Q: The target is the quinol monooxygenase YgiN: MIKVIAKLTIKEDKIEELKSIIPELVAETRKEDGCLSYQLFQDVKNKKMLSFVEDWESNEALQRHMNSKHFQEAMPKIAELQEKEMELSVCTLVI

The starting minibinder is: SRIGALEQVLITLEKAERGAEEHPKAMIQIARMRLIALREVAPEIADEFLALLEPARSIRDGKEAGRALREIREAFKARLEEEKRAQ

Co-folded model of the target and the binder:
């Protein structure tokens, strides 16, 4: 099992535009073989800070996701809304 | 597999190179994300190519990003061929 945490910092005036992109990305990702969970969380204090929290069955499942049509189509749109570069953590379970 | 993971990275780099002129920032970010994910399978190769990608992280010009990603993709393909011969 692989846990992915992808932290986005979004331009303040673009948060609603981000929310319009996310539903299709999430719906298509959740259909993928090996997607165990796929959610977007927003920081309670800093509303510009949002994180994808994802669980993948394997590295192979994560690899297929990153080459998927819905990922490849969404990421350019999201990148234009980012205030700074995404911070990505790819983790294995410790406890 | 290690070779399978490297082959998938090459596909991502090829897609990123093709999209770079229109979406330079996004394609460099995707390439970087994919290399970070590669750390789980091939950390030494991932770190080598993350270092090679480092100068490109600030590129915003589409043609410049395309050239940078082409160089990285070509280097990665050569490294993949070396790994295949070692097996």
């Amino acid at each position: 099992m692989i846990k992915v945490i992808a932290k986005l910092t979004i331009k303040e005036d673009k948060i609603e535009e981000l929310k319009s992109i996310i539903p299709e990305l999430v719906a298509e990702t959740r259909k993928e073989d090996g997607c165990l969970s796929y959610q977007l969380f927003q920081d309670v204090k800093n509303k510009k800070m949002l994180s994808f929290v994802e669980d993948w069955e394997s590295n192979e499942a994560l690899q297929r996701h990153m080459n998927s049509k819905h990922f490849q189509e969404a990421m350019p749109k999201i990148a234009e809304l980012q205030e700074k570069e995404m911070e990505l953590s790819v983790c294995t379970l410790v406890i | 597999s290690r070779i399978g993971a490297l082959e998938q990275v090459l596909i991502t780099l090829e897609k990123a190179e093709r999209g770079a002129e229109e979406h330079p920032k996004a394609m460099i970010q995707i390439a970087r994300m994919r290399l970070i994910a590669l750390r789980e399978v091939a950390p030494e190769i991932a770190d080598e190519f993350l270092a090679l990608l480092e100068p490109a992280r600030s590129i915003r010009d589409g043609k410049e990003a395309g050239r940078a990603l082409r160089e990285i993709r070509e280097a990665f393909k050569a490294r993949l061929e070396e790994e295949k011969r070692a097996q």

A: All structures and effects discussed here are computed predictions, so real binding may differ.

Q: What if isoleucine 36 and alanine 37, in helix 2, both change to methionine? The first touches target Leu88, the second Asn59 and Met66.

A: The variant underperforms badly in silico. Met36 keeps target Leu88, while Met37 reaches Leu62, Gln63 and Met66 but loses its backbone hydrogen bond to Asn59. The added bulk may crowd the helix.

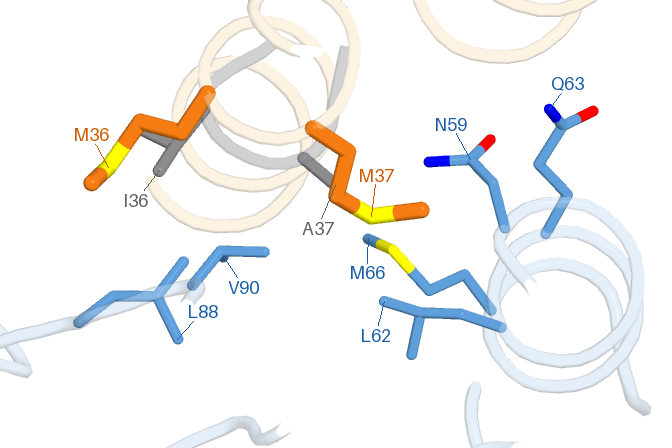
Methionines 36 and 37 near target Asn59, Met66 and Leu88, with old side chains gray, new ones orange and target residues blue. Throughout, dashed lines are the polar contacts of just the one model drawn; a bond that most other predictions lack is treated as absent in the text.

Q: And alanine 26 to isoleucine, where helix 2 meets target Pro76?

A: That is a predicted loss. Ile26 finds no stable contact, and binder His23 also leaves Pro76, suggesting a branched side chain fits poorly.

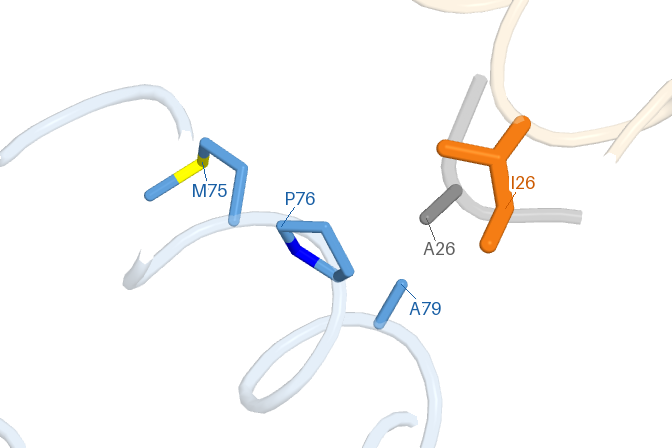
Alanine 26 to isoleucine, near target Met75, Pro76 and Ala79.

Q: How about alanine 37 to valine, beside target Asn59 and Met66?

A: It is predicted to be tolerated, without a gain, so the parent stays. Valine keeps both contacts and adds target Leu62; there seems to be room for modest growth.

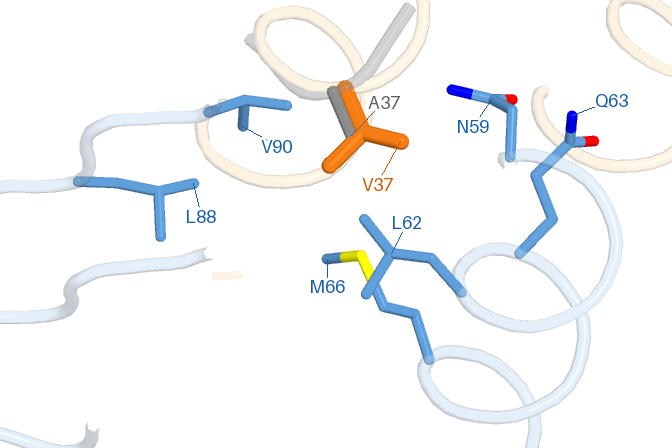
Alanine 37 to valine, near target Asn59, Leu62 and Met66.

Q: Suppose that mutation joins glutamine 29 to alanine and, in helix 3, arginine 57 to isoleucine? Gln29 hydrogen-bonds to target Gln82 and the Met86 backbone; Arg57 forms a salt bridge with Glu85.

A: This variant is predicted to bind more weakly. Ala29 and Ile57 lose those partners, and the binder shifts. Since Val37 alone is neutral, the missing polar links are the likelier cause.

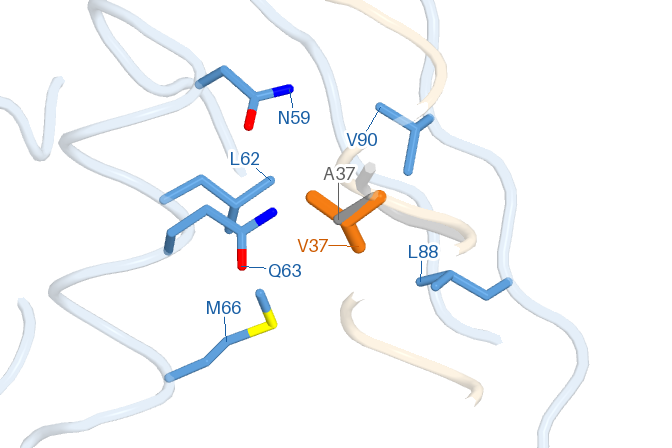
Alanine 37 to valine within the triple variant, near target Leu62 and Met66.

Q: What about glutamine 29 and isoleucine 36 both to glutamate? One contacts target Gln82 and Met86, the other Leu88.

A: The pair is predicted to destabilize the complex. Those contacts survive, so the reason is unclear, though placing a charge against hydrophobic Leu88 may be costly.

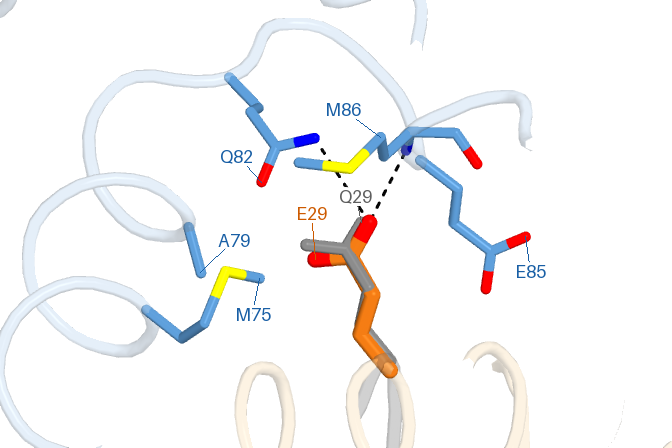
Glutamine 29 to glutamate, near target Gln82, Glu85 and Met86.

Q: And glutamine 29 to tryptophan, arginine 32 to lysine and valine 41 to tyrosine? These helix 2 residues meet target Gln82 and Met86, Glu85, and Asn59, respectively.

A: The predicted loss is large, and no reliable binding arrangement emerges. Two bulky rings may be hard to accommodate, but no single mutation can be blamed.

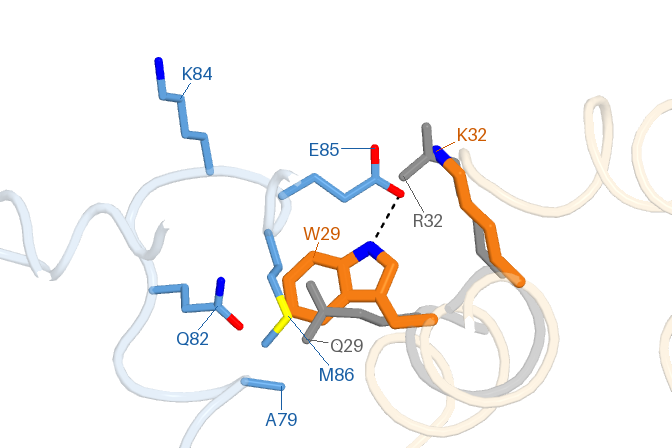
Glutamine 29 to tryptophan and arginine 32 to lysine, near target Gln82 and Glu85.

Q: What of alanine 5 to aspartate in helix 1, isoleucine 36 to valine and arginine 57 to threonine? Ala5 grazes target Gln63; the others contact Leu88 and Glu85.

A: Together they underperform in silico. Asp5 hydrogen-bonds to target Gln63 and Val36 keeps Leu88, but Thr57 hardly reaches Glu85. Losing that salt bridge may outweigh the new bond.

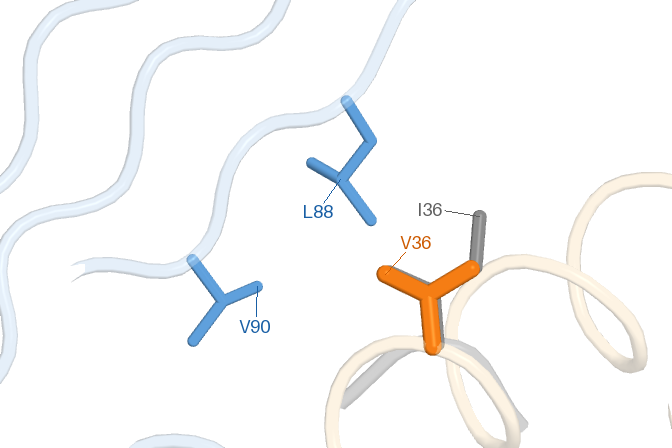
Isoleucine 36 to valine, near target Leu88 and Val90.

Q: How do arginine 32 to proline and arginine 34 to glutamate fare? Arg32 pairs with target Glu85, and Arg34 lies against Gln63 and Met66.

A: They are predicted to be severely damaging, leaving the binder's placement uncertain. Proline probably disrupts helix 2, and the charge reversal could also contribute.

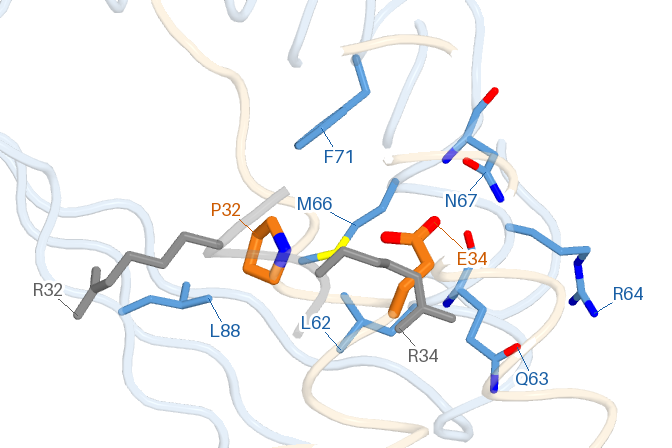
Arginine 32 to proline and arginine 34 to glutamate, overlaid on the parent's pose near target Gln63 and Met66.

Q: And glutamine 8 to serine, in helix 1? Gln8 rests on target Gln63 and hydrogen-bonds to Asn67.

A: This outperforms the parent in silico and replaces it. Serine keeps those contacts, and the backbone of binder Ser1 gains a bond to target Glu60. Perhaps helix 1 settles more favorably.

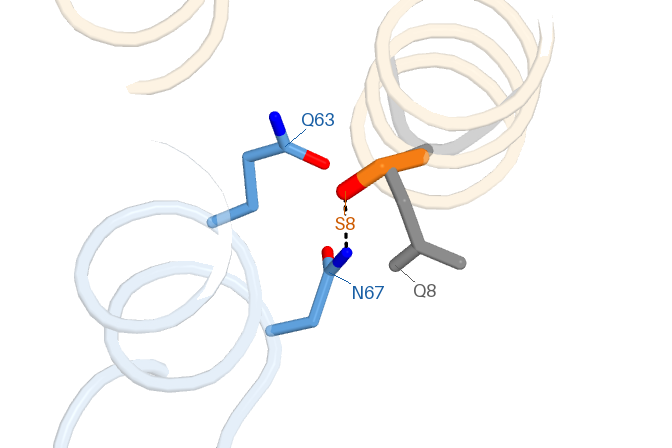
Glutamine 8 to serine, near target Gln63 and Asn67.

Q: What does alanine 26 to tyrosine do against target Pro76?

A: It is predicted to destabilize the complex greatly. The ring touches target Met75, Pro76 and Ala79, but binder His23 loses Pro76, and Ser8 and Lys15 lose bonds to target Asn67. As with isoleucine, extra bulk seems to displace other contacts.

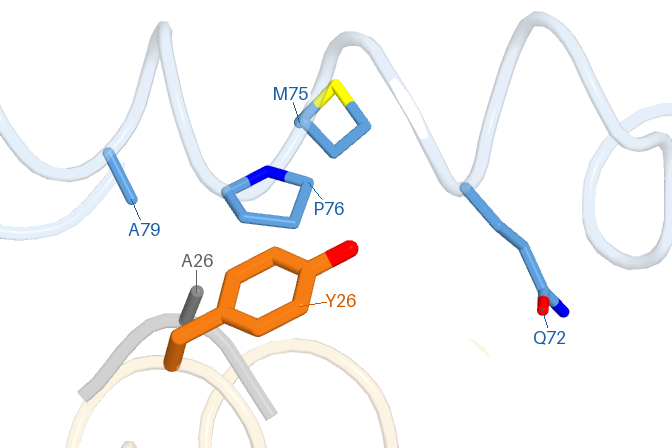
Alanine 26 to tyrosine, near target Met75, Pro76 and Ala79.

Q: How about lysine 15 to asparagine with arginine 34 to alanine? Lys15, in helix 1, contacts target Gln72 and the Asn67 backbone; Arg34 touches Gln63 and Met66.

A: A predicted gain makes this the new parent. Asn15 hydrogen-bonds to target Asn67, while Ala34 keeps Met66 and bonds to Gln63 through its own backbone. Shorter side chains may allow a closer approach, though their separate effects are unknown.

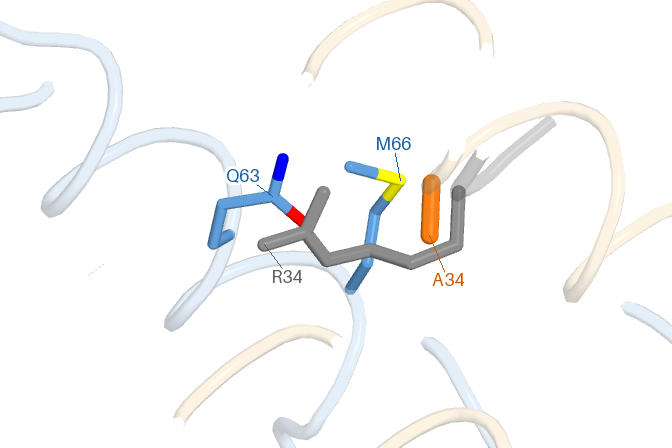
Arginine 34 to alanine, near target Gln63 and Met66.

Q: And glycine 4 to alanine, where helix 1 brushes target Glu60?

A: The prediction is essentially unchanged, so the parent stays. Ala4 makes no lasting contact, suggesting this position contributes little.

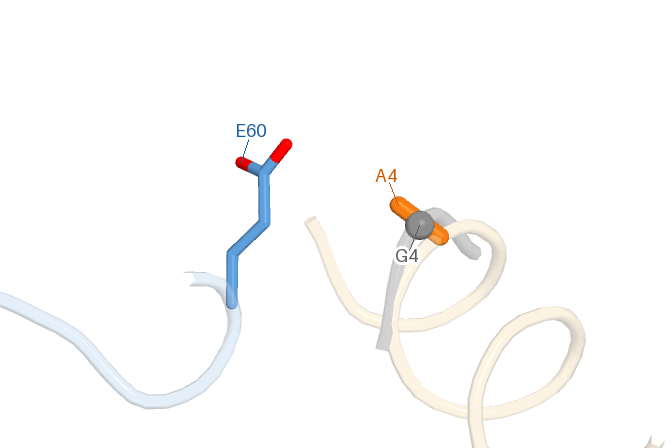
Glycine 4 to alanine, near target Glu60.

Q: What about glutamine 29 to threonine, methionine 33 to phenylalanine and glutamate 40 to histidine, along helix 2? Gln29 bonds to target Gln82 and Met86, Met33 nestles among Phe71, Met86 and Leu88, and Glu40 meets Ile2 and Asn59.

A: This variant is predicted to bind far more weakly. Thr29 drops the hydrogen bonds, Phe33 loses target Phe71, and His40 trades the Asn59 bond for contact with target Thr92. Threonine may be too short, and a rigid ring less adaptable than methionine.

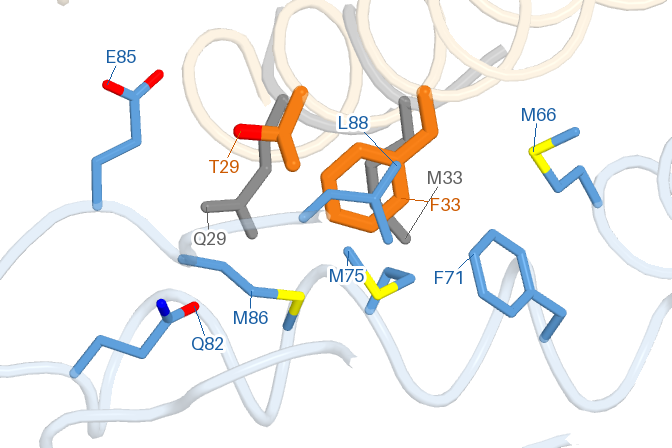
Methionine 33 to phenylalanine and glutamine 29 to threonine, near target Phe71, Gln82 and Met86.

Q: And valine 9 to serine, lysine 25 to glutamine and arginine 32 to histidine? Lys25, in helix 2, bonds to the backbone of target Ala79; Val9 only skims target Gln63, as Arg32 now does Glu85 and Met86.

A: The result is a large predicted loss. Ser9 hydrogen-bonds to target Gln63, but Gln25 and His32 both disengage. The reach and positive charge of the old residues may matter.

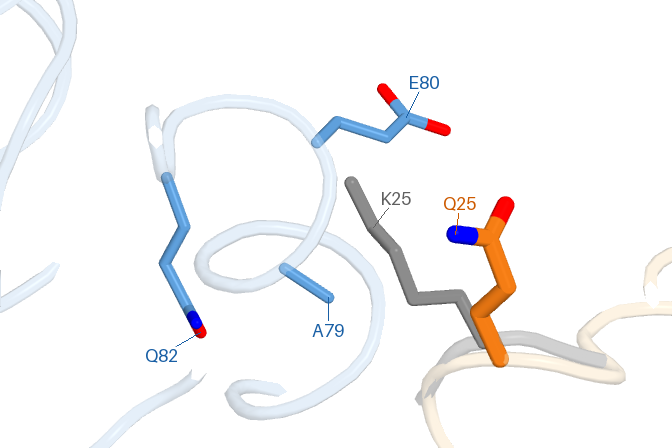
Lysine 25 to glutamine, near target Ala79, Glu80 and Gln82.

Q: What happens with serine 8 to glutamate, alanine 65 to leucine and lysine 77 to glutamate? Ser8 contacts target Gln63 and Asn67; the others, in helix 4, have no stable target partner.

A: The combination is predicted to be advantageous and becomes the parent. Glu8 adds contact with target Arg64 and a side-chain bond to Asn67, while Leu65 and Glu77 stay off the interface. Glutamate may suit the nearby positive charge, but helix 4 could also help through the binder's fold.

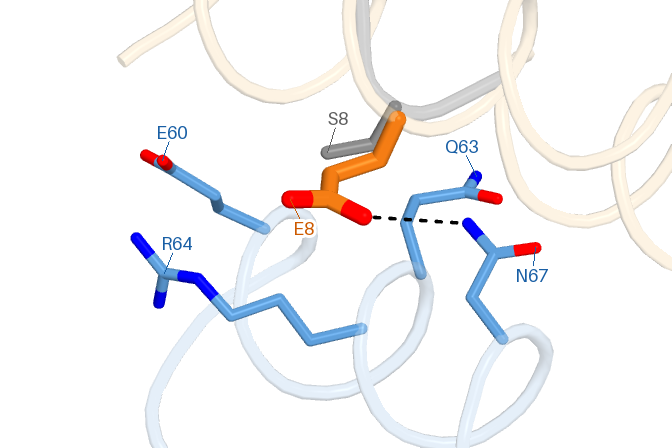
Serine 8 to glutamate, near target Gln63, Arg64 and Asn67.

Q: And glutamate 8 to proline, alanine 26 to leucine and glutamine 29 to alanine? Glu8 touches target Gln63, Arg64 and Asn67, Ala26 meets Pro76, and Gln29 bonds to Gln82 and Met86.

A: In silico, this underperforms the parent. Pro8 loses target Arg64 and the side-chain bond to Asn67, and Ala29 disengages. Leu26 adds target Met75, but binder His23 again leaves Pro76. Both crowding and lost hydrogen bonds could contribute.

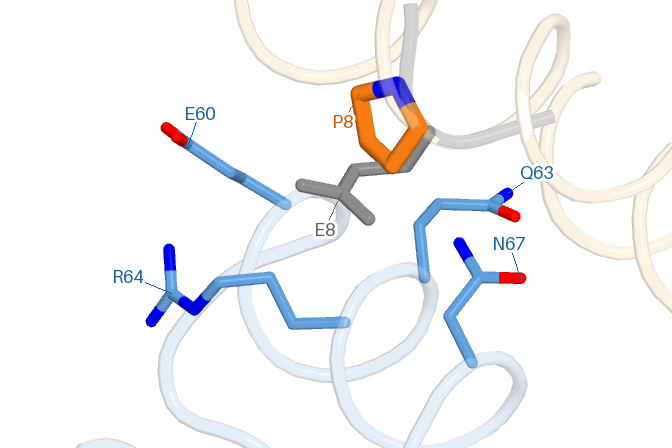
Glutamate 8 to proline, near target Gln63, Arg64 and Asn67.

Q: Which design comes out best overall?

A: The one carrying glutamine 8 to glutamate, lysine 15 to asparagine, arginine 34 to alanine, alanine 65 to leucine and lysine 77 to glutamate. It far outperforms the start in silico, with a confidently modelled interface.

Its sequence is: SRIGALEEVLITLENAERGAEEHPKAMIQIARMALIALREVAPEIADEFLALLEPARSIRDGKELGRALREIREAFEARLEEEKRAQ

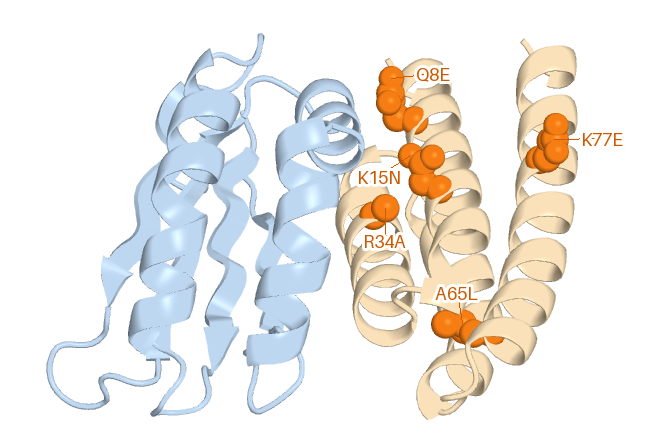
The final complex, with the target pale blue, the binder pale orange and mutated side chains as orange spheres.

Q: So what does this target want from a binder?

A: The predictions favor a hydrophobic center on helix 2, with binder Ile30, Met33 and Ile36 covering target Phe71, Met75, Met86 and Leu88. Long polar side chains surround it: Lys25 reaches target Ala79, Gln29 reaches Gln82 and Met86, Glu40 reaches Asn59, and Arg32 and Arg57 pair with Glu85. On helix 1, they favor hydrogen bonding to target Asn67, from Thr12 and a serine or glutamate at position 8.

Small residues appear to suit the close approaches: alanine at binder position 26, alanine or valine at 37, and possibly alanine at 34. The clearest thing to avoid is bulk at 26. On the weaker evidence of combined mutations, the predictions also disfavor replacing Gln29 or Met33, removing the positive charges at 25, 32 and 57, and putting proline in the interface helices.